Client: The target is cytochrome c from Geothrix.

Target sequence: MLRIGNAAVLPCLGSIQRALSRLLLPGWVLLAALSAPAQVAEARARTIPELKAFFQQNCTRCHGLDGSAKGPDGRRLGGLDFTKAAHEFRTLSGPASEREIRTMIRTIRKGILFGYSMPAWKDQLSQEDATLMVREILLKAETGRTIEP

Starting minibinder: SYAELLAALSPEALNEFIQADMRVSAYVDSDDPGDRRYLREVQRRYRRRIRARSTPRERRAMRRFLRDYRRRNAGDPERRAEAARQVRAYLALL

Here is the predicted structure of the unmutated complex.
């Protein structure tokens, strides 16, 4: 098996194209390359228990253990109260409900106006992760129910 | 600073300001006419909610925070225009 290292892409290349086309068609090399990128693109949404663990590790200092934005001493923390957000969400339907979900997903992934109070999580939570977090965890928050796996 | 704002706001006022920020931030940079109409609706709705759940002192604290935010970003040309646009959109809530 011979590799033609850096010669794979030379645009002014009638003769090189012929050589490269014969070398680029060993089927197993192309299949191997295609297999590797698919694993990165298969970064699937985490499971709900994994997302709850993420919440415990990263979100509770501002959102509280139950998402109520209350600390252990009952003091108001700096994050959104998800128990109130969940309550208000239940009054929405159709396009308004979808807009609310998208707004929350964007907030998680990109942060809000000042960034410091709610940092962007896009490098740690995919679109799918944030969608599950919002739909299955945050919009189901209830005071007194710890968010745990 | 955000810590100073947090100390100045009641839990009710803070929740309203956060909710408004989420929505303004989502649409402030859009050129789509539908999104701009929605942003104005959000600003009217949350202005009513904020004024119902906050004091004039709390709203003054928010205005001070927004001015400080704009000032902190005045030295970076890219961020200066963004911050000014954001602050203007947020001031409409107060």

Consultant: Every structure and outcome here is a computed prediction, with no lab measurement behind it.

Client: Would the A26R mutant be expected to bind less well than the starting design, our template?

Consultant: Yes, less well, in the prediction. Binder Ala26 rests against target Arg106. Arginine adds hydrogen bonds to target Thr103 and Arg106, but sits near target Arg102, and the binder docks differently. A long, positive side chain probably suits this arginine-rich helix poorly.

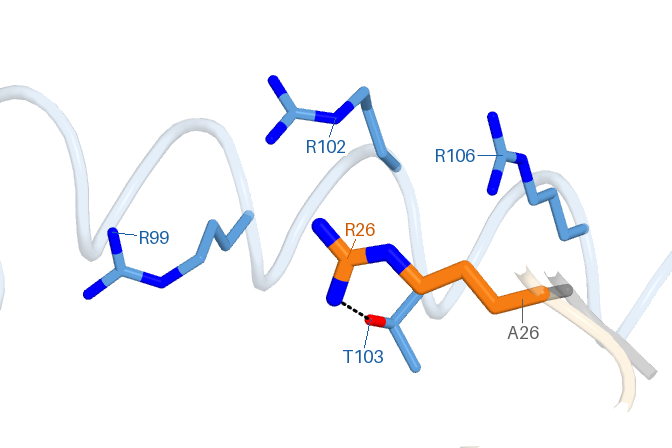
A26R by target Arg99, Arg102, Thr103 and Arg106, with the old side chain gray, the new orange and target residues blue. Throughout, dashed lines are the polar contacts of just the one model drawn; the text goes by what most predictions agree on, which may be fewer bonds.

Client: Is M22Y predicted to be a stronger binder than the template, or a weaker one?

Consultant: A far weaker one, as modelled. Binder Met22 nestles among target Leu80, Thr103, Met104, Thr107 and Ile112. Tyrosine keeps those neighbours and hydrogen-bonds to target Glu100, but binder Asn15 loses its bond to target Asp81. The rigid ring may fit less comfortably than flexible methionine.

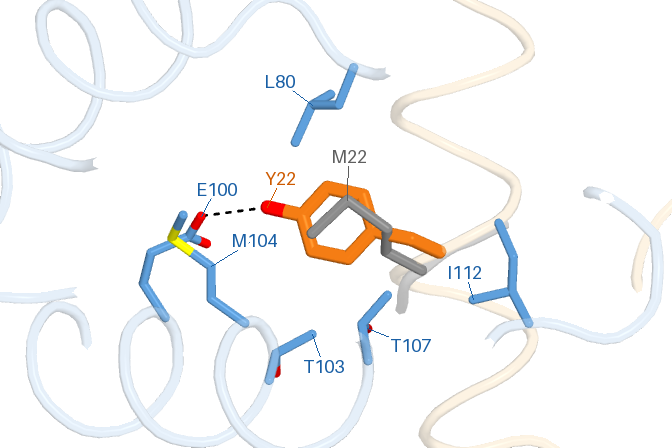
M22Y among target Leu80, Glu100, Thr103, Met104, Thr107 and Ile112.

Client: Is Y2F modelled to bind more tightly than the template?

Consultant: No; predicted binding is weaker. Binder Tyr2 hydrogen-bonds to the target's Gly78 backbone and touches its Tyr116 and Ser117. Phenylalanine loses that bond and lies along target Phe114, Gly115 and Tyr116, suggesting the hydroxyl positions the ring.

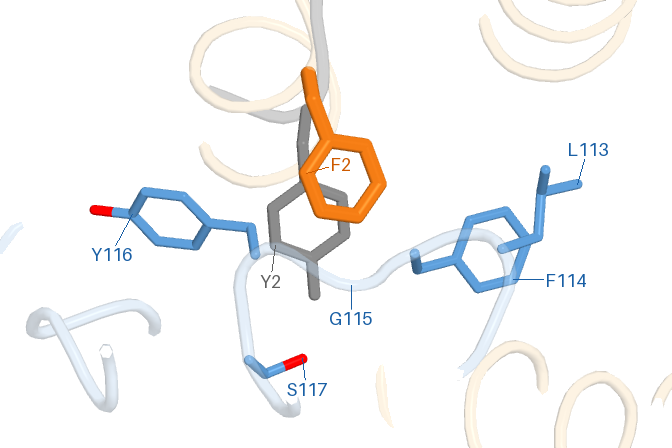
Y2F beside target Phe114, Gly115, Tyr116 and Ser117.

Client: Would M22L be expected to bind less well?

Consultant: Yes, far less well, by prediction. Of methionine's target neighbours, leucine retains only Leu80, and the binder shifts. Leucine is also hydrophobic, but its shorter, branched shape apparently cannot span the site.

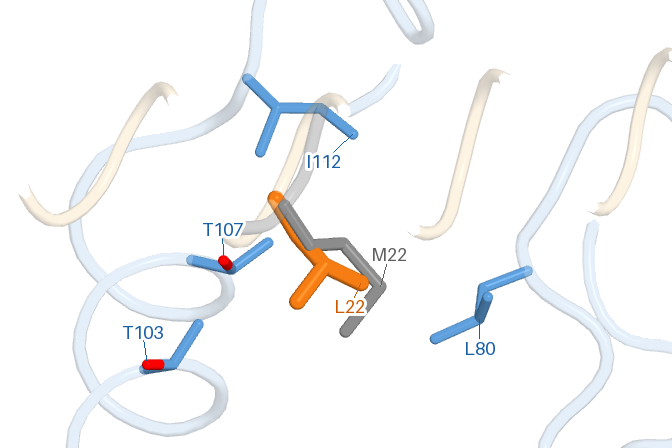
M22L near target Leu80, Thr103, Thr107 and Ile112.

Client: Which describes the prediction for M22T: stronger or weaker?

Consultant: Weaker predicted binding. Threonine contacts only target Thr107, including a hydrogen bond from its own backbone, and the binder moves. It seems too small to fill methionine's space.

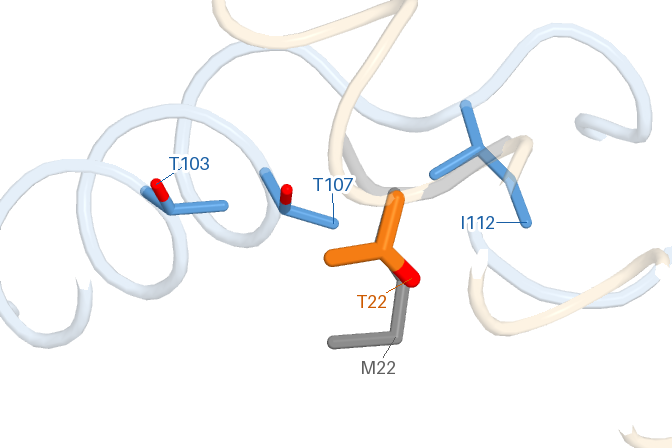
M22T near target Thr103, Thr107 and Ile112.

Client: Does L6Y tighten the computed binding?

Consultant: No; it is predicted to weaken it. Like binder Leu6, tyrosine touches target Gly78, but the binder shifts and its Ile18 leaves target Gly79. The ring may be too bulky against this loop.

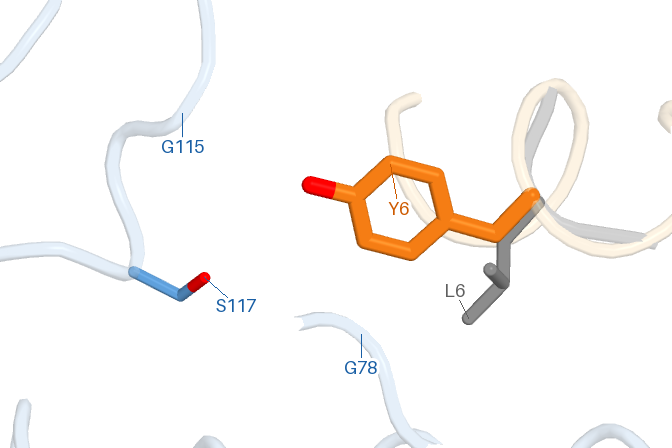
L6Y near target Gly78, Gly115 and Ser117.

Client: Would the R49K mutant be predicted to bind less well?

Consultant: Yes, less well, as computed. Binder Arg49 forms a salt bridge with target Glu88, which lysine scarcely reaches. Charge alone seems insufficient without arginine's length and broad tip.

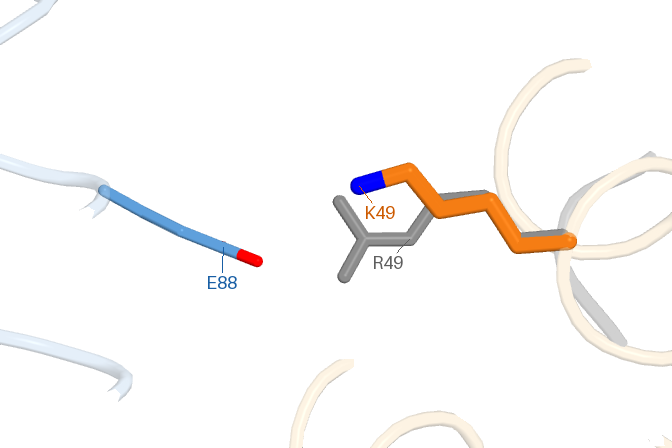
R49K near target Glu88.

Client: Is R49G modelled as stronger or weaker?

Consultant: It is modelled as weaker. Glycine gives up the bridge to target Glu88 and makes no lasting contact, and the binder repositions. Glycine may also loosen the binder's third helix.

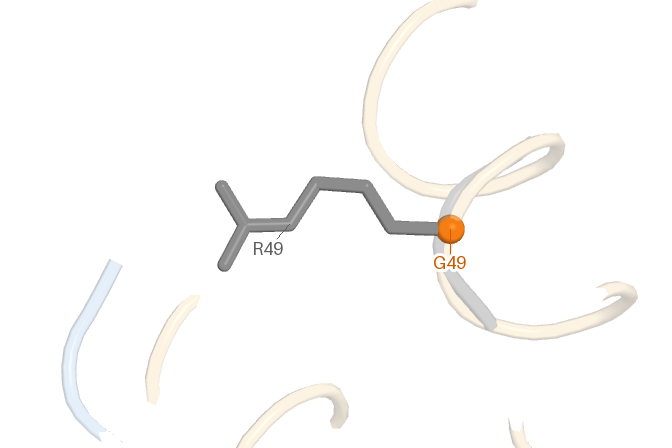
R49G, with no target residue close enough to draw.

Client: Is N15D expected to bind more tightly?

Consultant: Yes, predicted binding is tighter, and this mutant becomes the template. Asn15, on the binder's second helix, hydrogen-bonds to the target's Asp81 backbone. Aspartate instead forms salt bridges with target Arg76 and Lys84, so complementing that positive pair probably explains the gain.

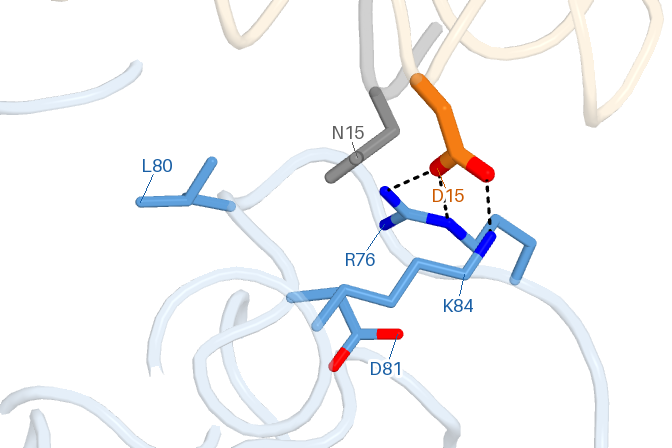
N15D among target Arg76, Leu80, Asp81 and Lys84.

Client: Would R23F be predicted to bind less well than this template?

Consultant: No, about as well, as modelled, so arginine stays. Binder Arg23's salt bridge with target Glu100 gives way to a ring lying against target Glu100 and Thr103. The packing may offset the lost charge pairing.

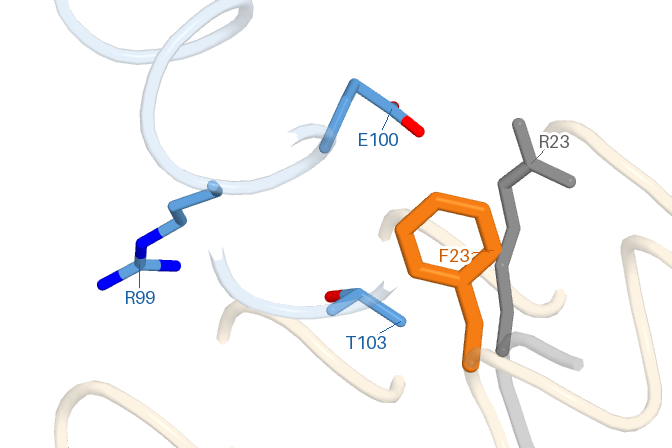
R23F beside target Arg99, Glu100 and Thr103.

Client: Is Y2L a stronger or weaker binder in the predictions?

Consultant: It is predicted to be weaker. In this template, binder Tyr2 leans on target Ser117. Leucine meets target Phe114 instead, while binder Tyr69 loses touch with that residue. As with phenylalanine, straying from tyrosine's seat appears costly.

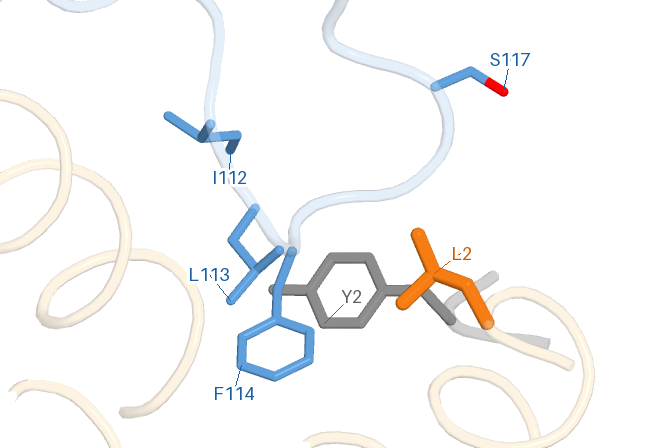
Y2L near target Ile112, Leu113, Phe114 and Ser117.

Client: Does Y69F bind more tightly, as computed?

Consultant: Yes, it is predicted to, and it joins N15D in the template. Binder Tyr69 touches target Phe114; phenylalanine reaches target Leu113 too. Shedding the hydroxyl plausibly suits this greasy loop, though a new salt bridge between binder Asp29 and target Lys110 may contribute.

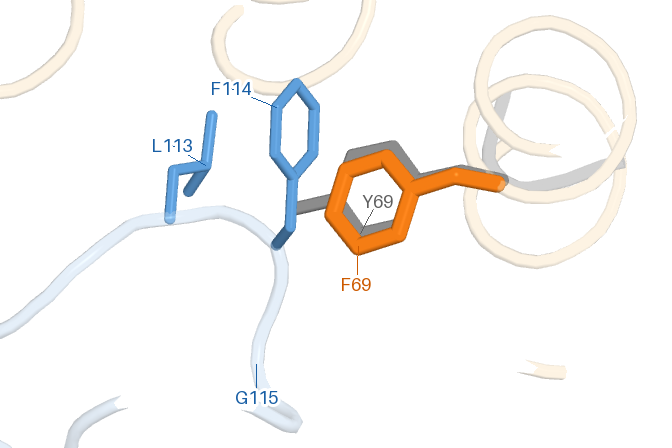
Y69F beside target Leu113, Phe114 and Gly115.

Client: Would P11D be expected to bind less well?

Consultant: No, predicted binding is about the same, and proline stays. Binder Pro11 has no consistent contact here, whereas aspartate bridges to target Lys70 and contacts target Arg76. Losses elsewhere, including binder Phe69's contact with target Phe114, may cancel the benefit.

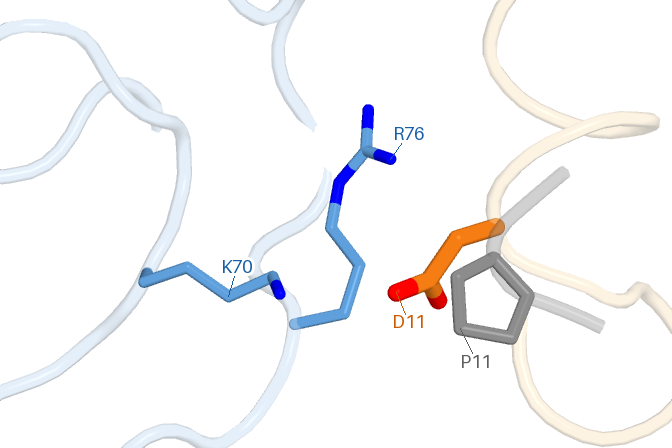
P11D near target Lys70 and Arg76.

Client: Which fits the L6F mutant: stronger or weaker modelled binding?

Consultant: Weaker, in the prediction. Binder Leu6 touches target Val9 and Gly78, while phenylalanine settles against neither. The binder shifts, and its Tyr2 loses the bond to target Gly78. As with tyrosine, a ring seems to fit poorly here.

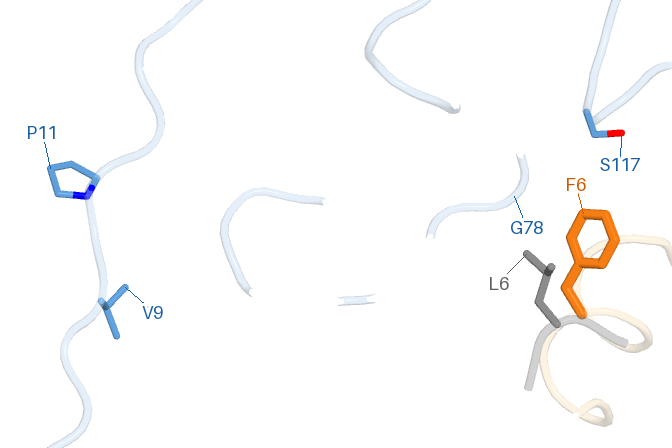
L6F near target Val9, Pro11, Gly78 and Ser117.

Client: On the current template, is A26R predicted to bind more tightly?

Consultant: No; computed binding is weaker. Binder Ala26 fits against target Thr103 and Arg106. Arginine hydrogen-bonds to that threonine but again approaches target Arg102, and the binder shifts, its Tyr27 leaving target Thr103. Crowding and repulsion are plausible causes.

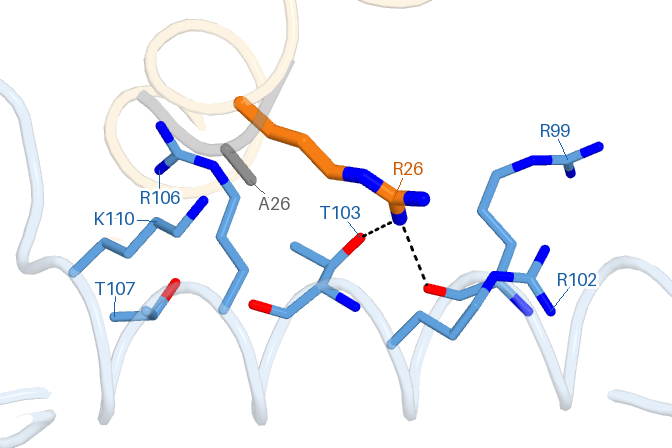
A26R by target Arg99, Arg102, Thr103 and Arg106.

Client: Would E41D be modelled as binding less well?

Consultant: No, about as well, by prediction, so the template is unchanged. Neither binder Glu41 nor the shorter aspartate steadily touches the target, which probably makes the substitution unimportant.

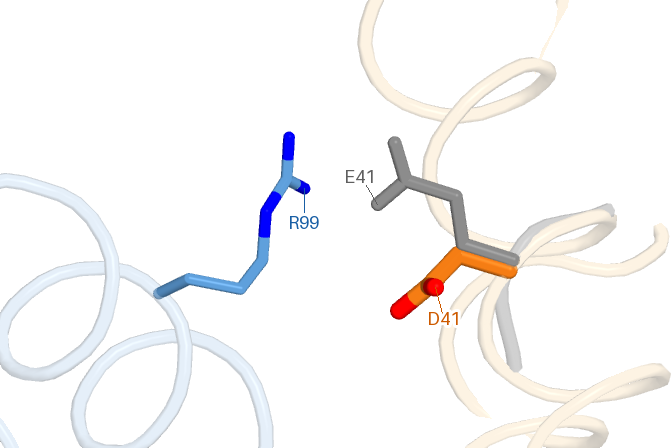
E41D with target Arg99.

Client: Is Q86L expected to be stronger or weaker?

Consultant: Weaker, as predicted. Binder Gln86 lies against target Leu113, which leucine only grazes. Binder Phe69 also parts from target Phe114, and binder Asp29 from target Lys110. Added hydrophobicity seems unhelpful without close packing.

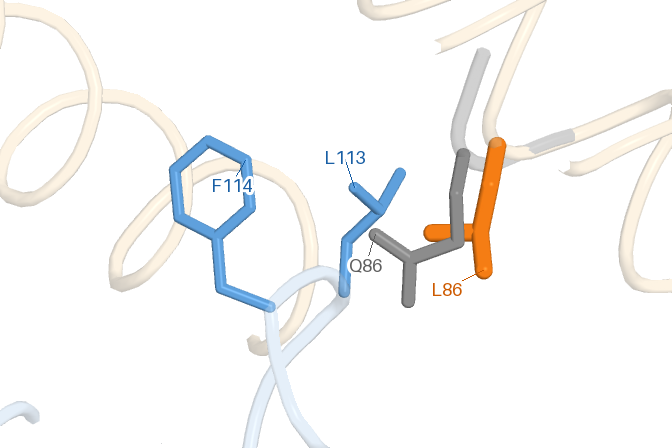
Q86L beside target Leu113 and Phe114.

Client: Is D21Q computed to bind more tightly?

Consultant: Yes, predicted binding tightens, and the substitution is kept. Binder Asp21 touches target Ile112 and Phe114. Glutamine stays against Ile112 and hydrogen-bonds to target Ser117, while binder Tyr90 regains target Leu113. A longer, neutral amide probably suits this largely nonpolar loop better than a charge.

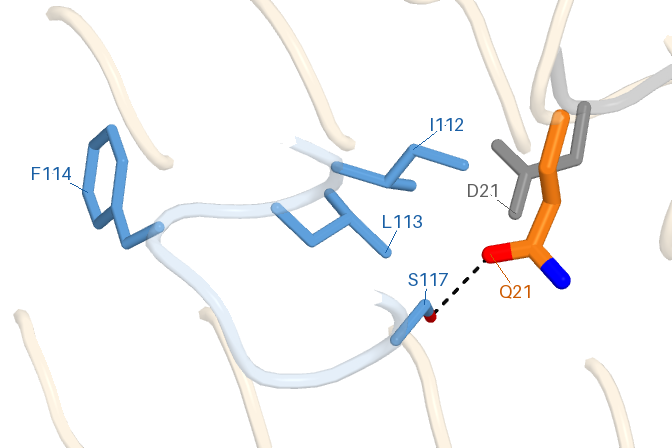
D21Q among target Ile112, Leu113, Phe114 and Ser117.

Client: Which design comes out best overall?

Consultant: N15D+Y69F+D21Q, predicted to bind far better than the start, with a confidently modelled interface.

Its sequence: SYAELLAALSPEALDEFIQAQMRVSAYVDSDDPGDRRYLREVQRRYRRRIRARSTPRERRAMRRFLRDFRRRNAGDPERRAEAARQVRAYLALL

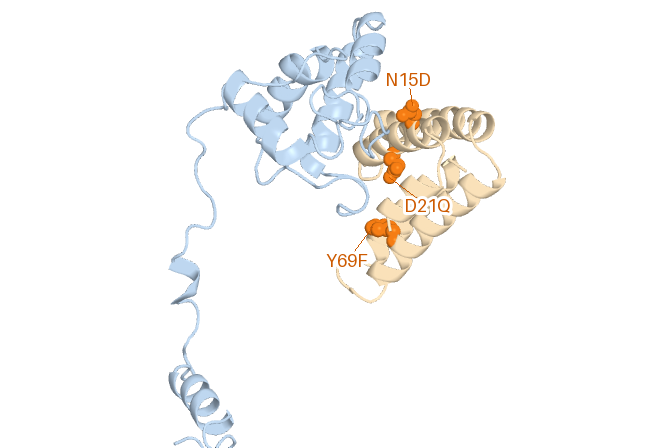
The final complex, with the target pale blue, the binder pale orange and side chains that differ from the start as orange spheres.

Client: What does this target want from a binder?

Consultant: The predictions favor an interface built around the binder's second helix. Its Asp15 pairs with target Arg76 and Lys84, its neutral Gln21 reaches target Ser117, its long, flexible Met22 spans target Leu80, Thr103 and Thr107, and its small Ala26 tucks against the target's arginine-rich helix.

Around that core, they favor binder Tyr2 and Leu6 by target Gly78, and a nonpolar ring at binder position 69 against target Leu113 and Phe114. Binder Arg49 is preferred to lysine or glycine in the starting design, though its salt bridge is absent from the final model. Binder positions 11, 23 and 41 tolerate the substitutions tried.

On the binder, the predictions argue against replacing Met22, especially with tyrosine or leucine, and against phenylalanine or leucine at position 2, rings at 6, arginine at 26 and leucine at 86.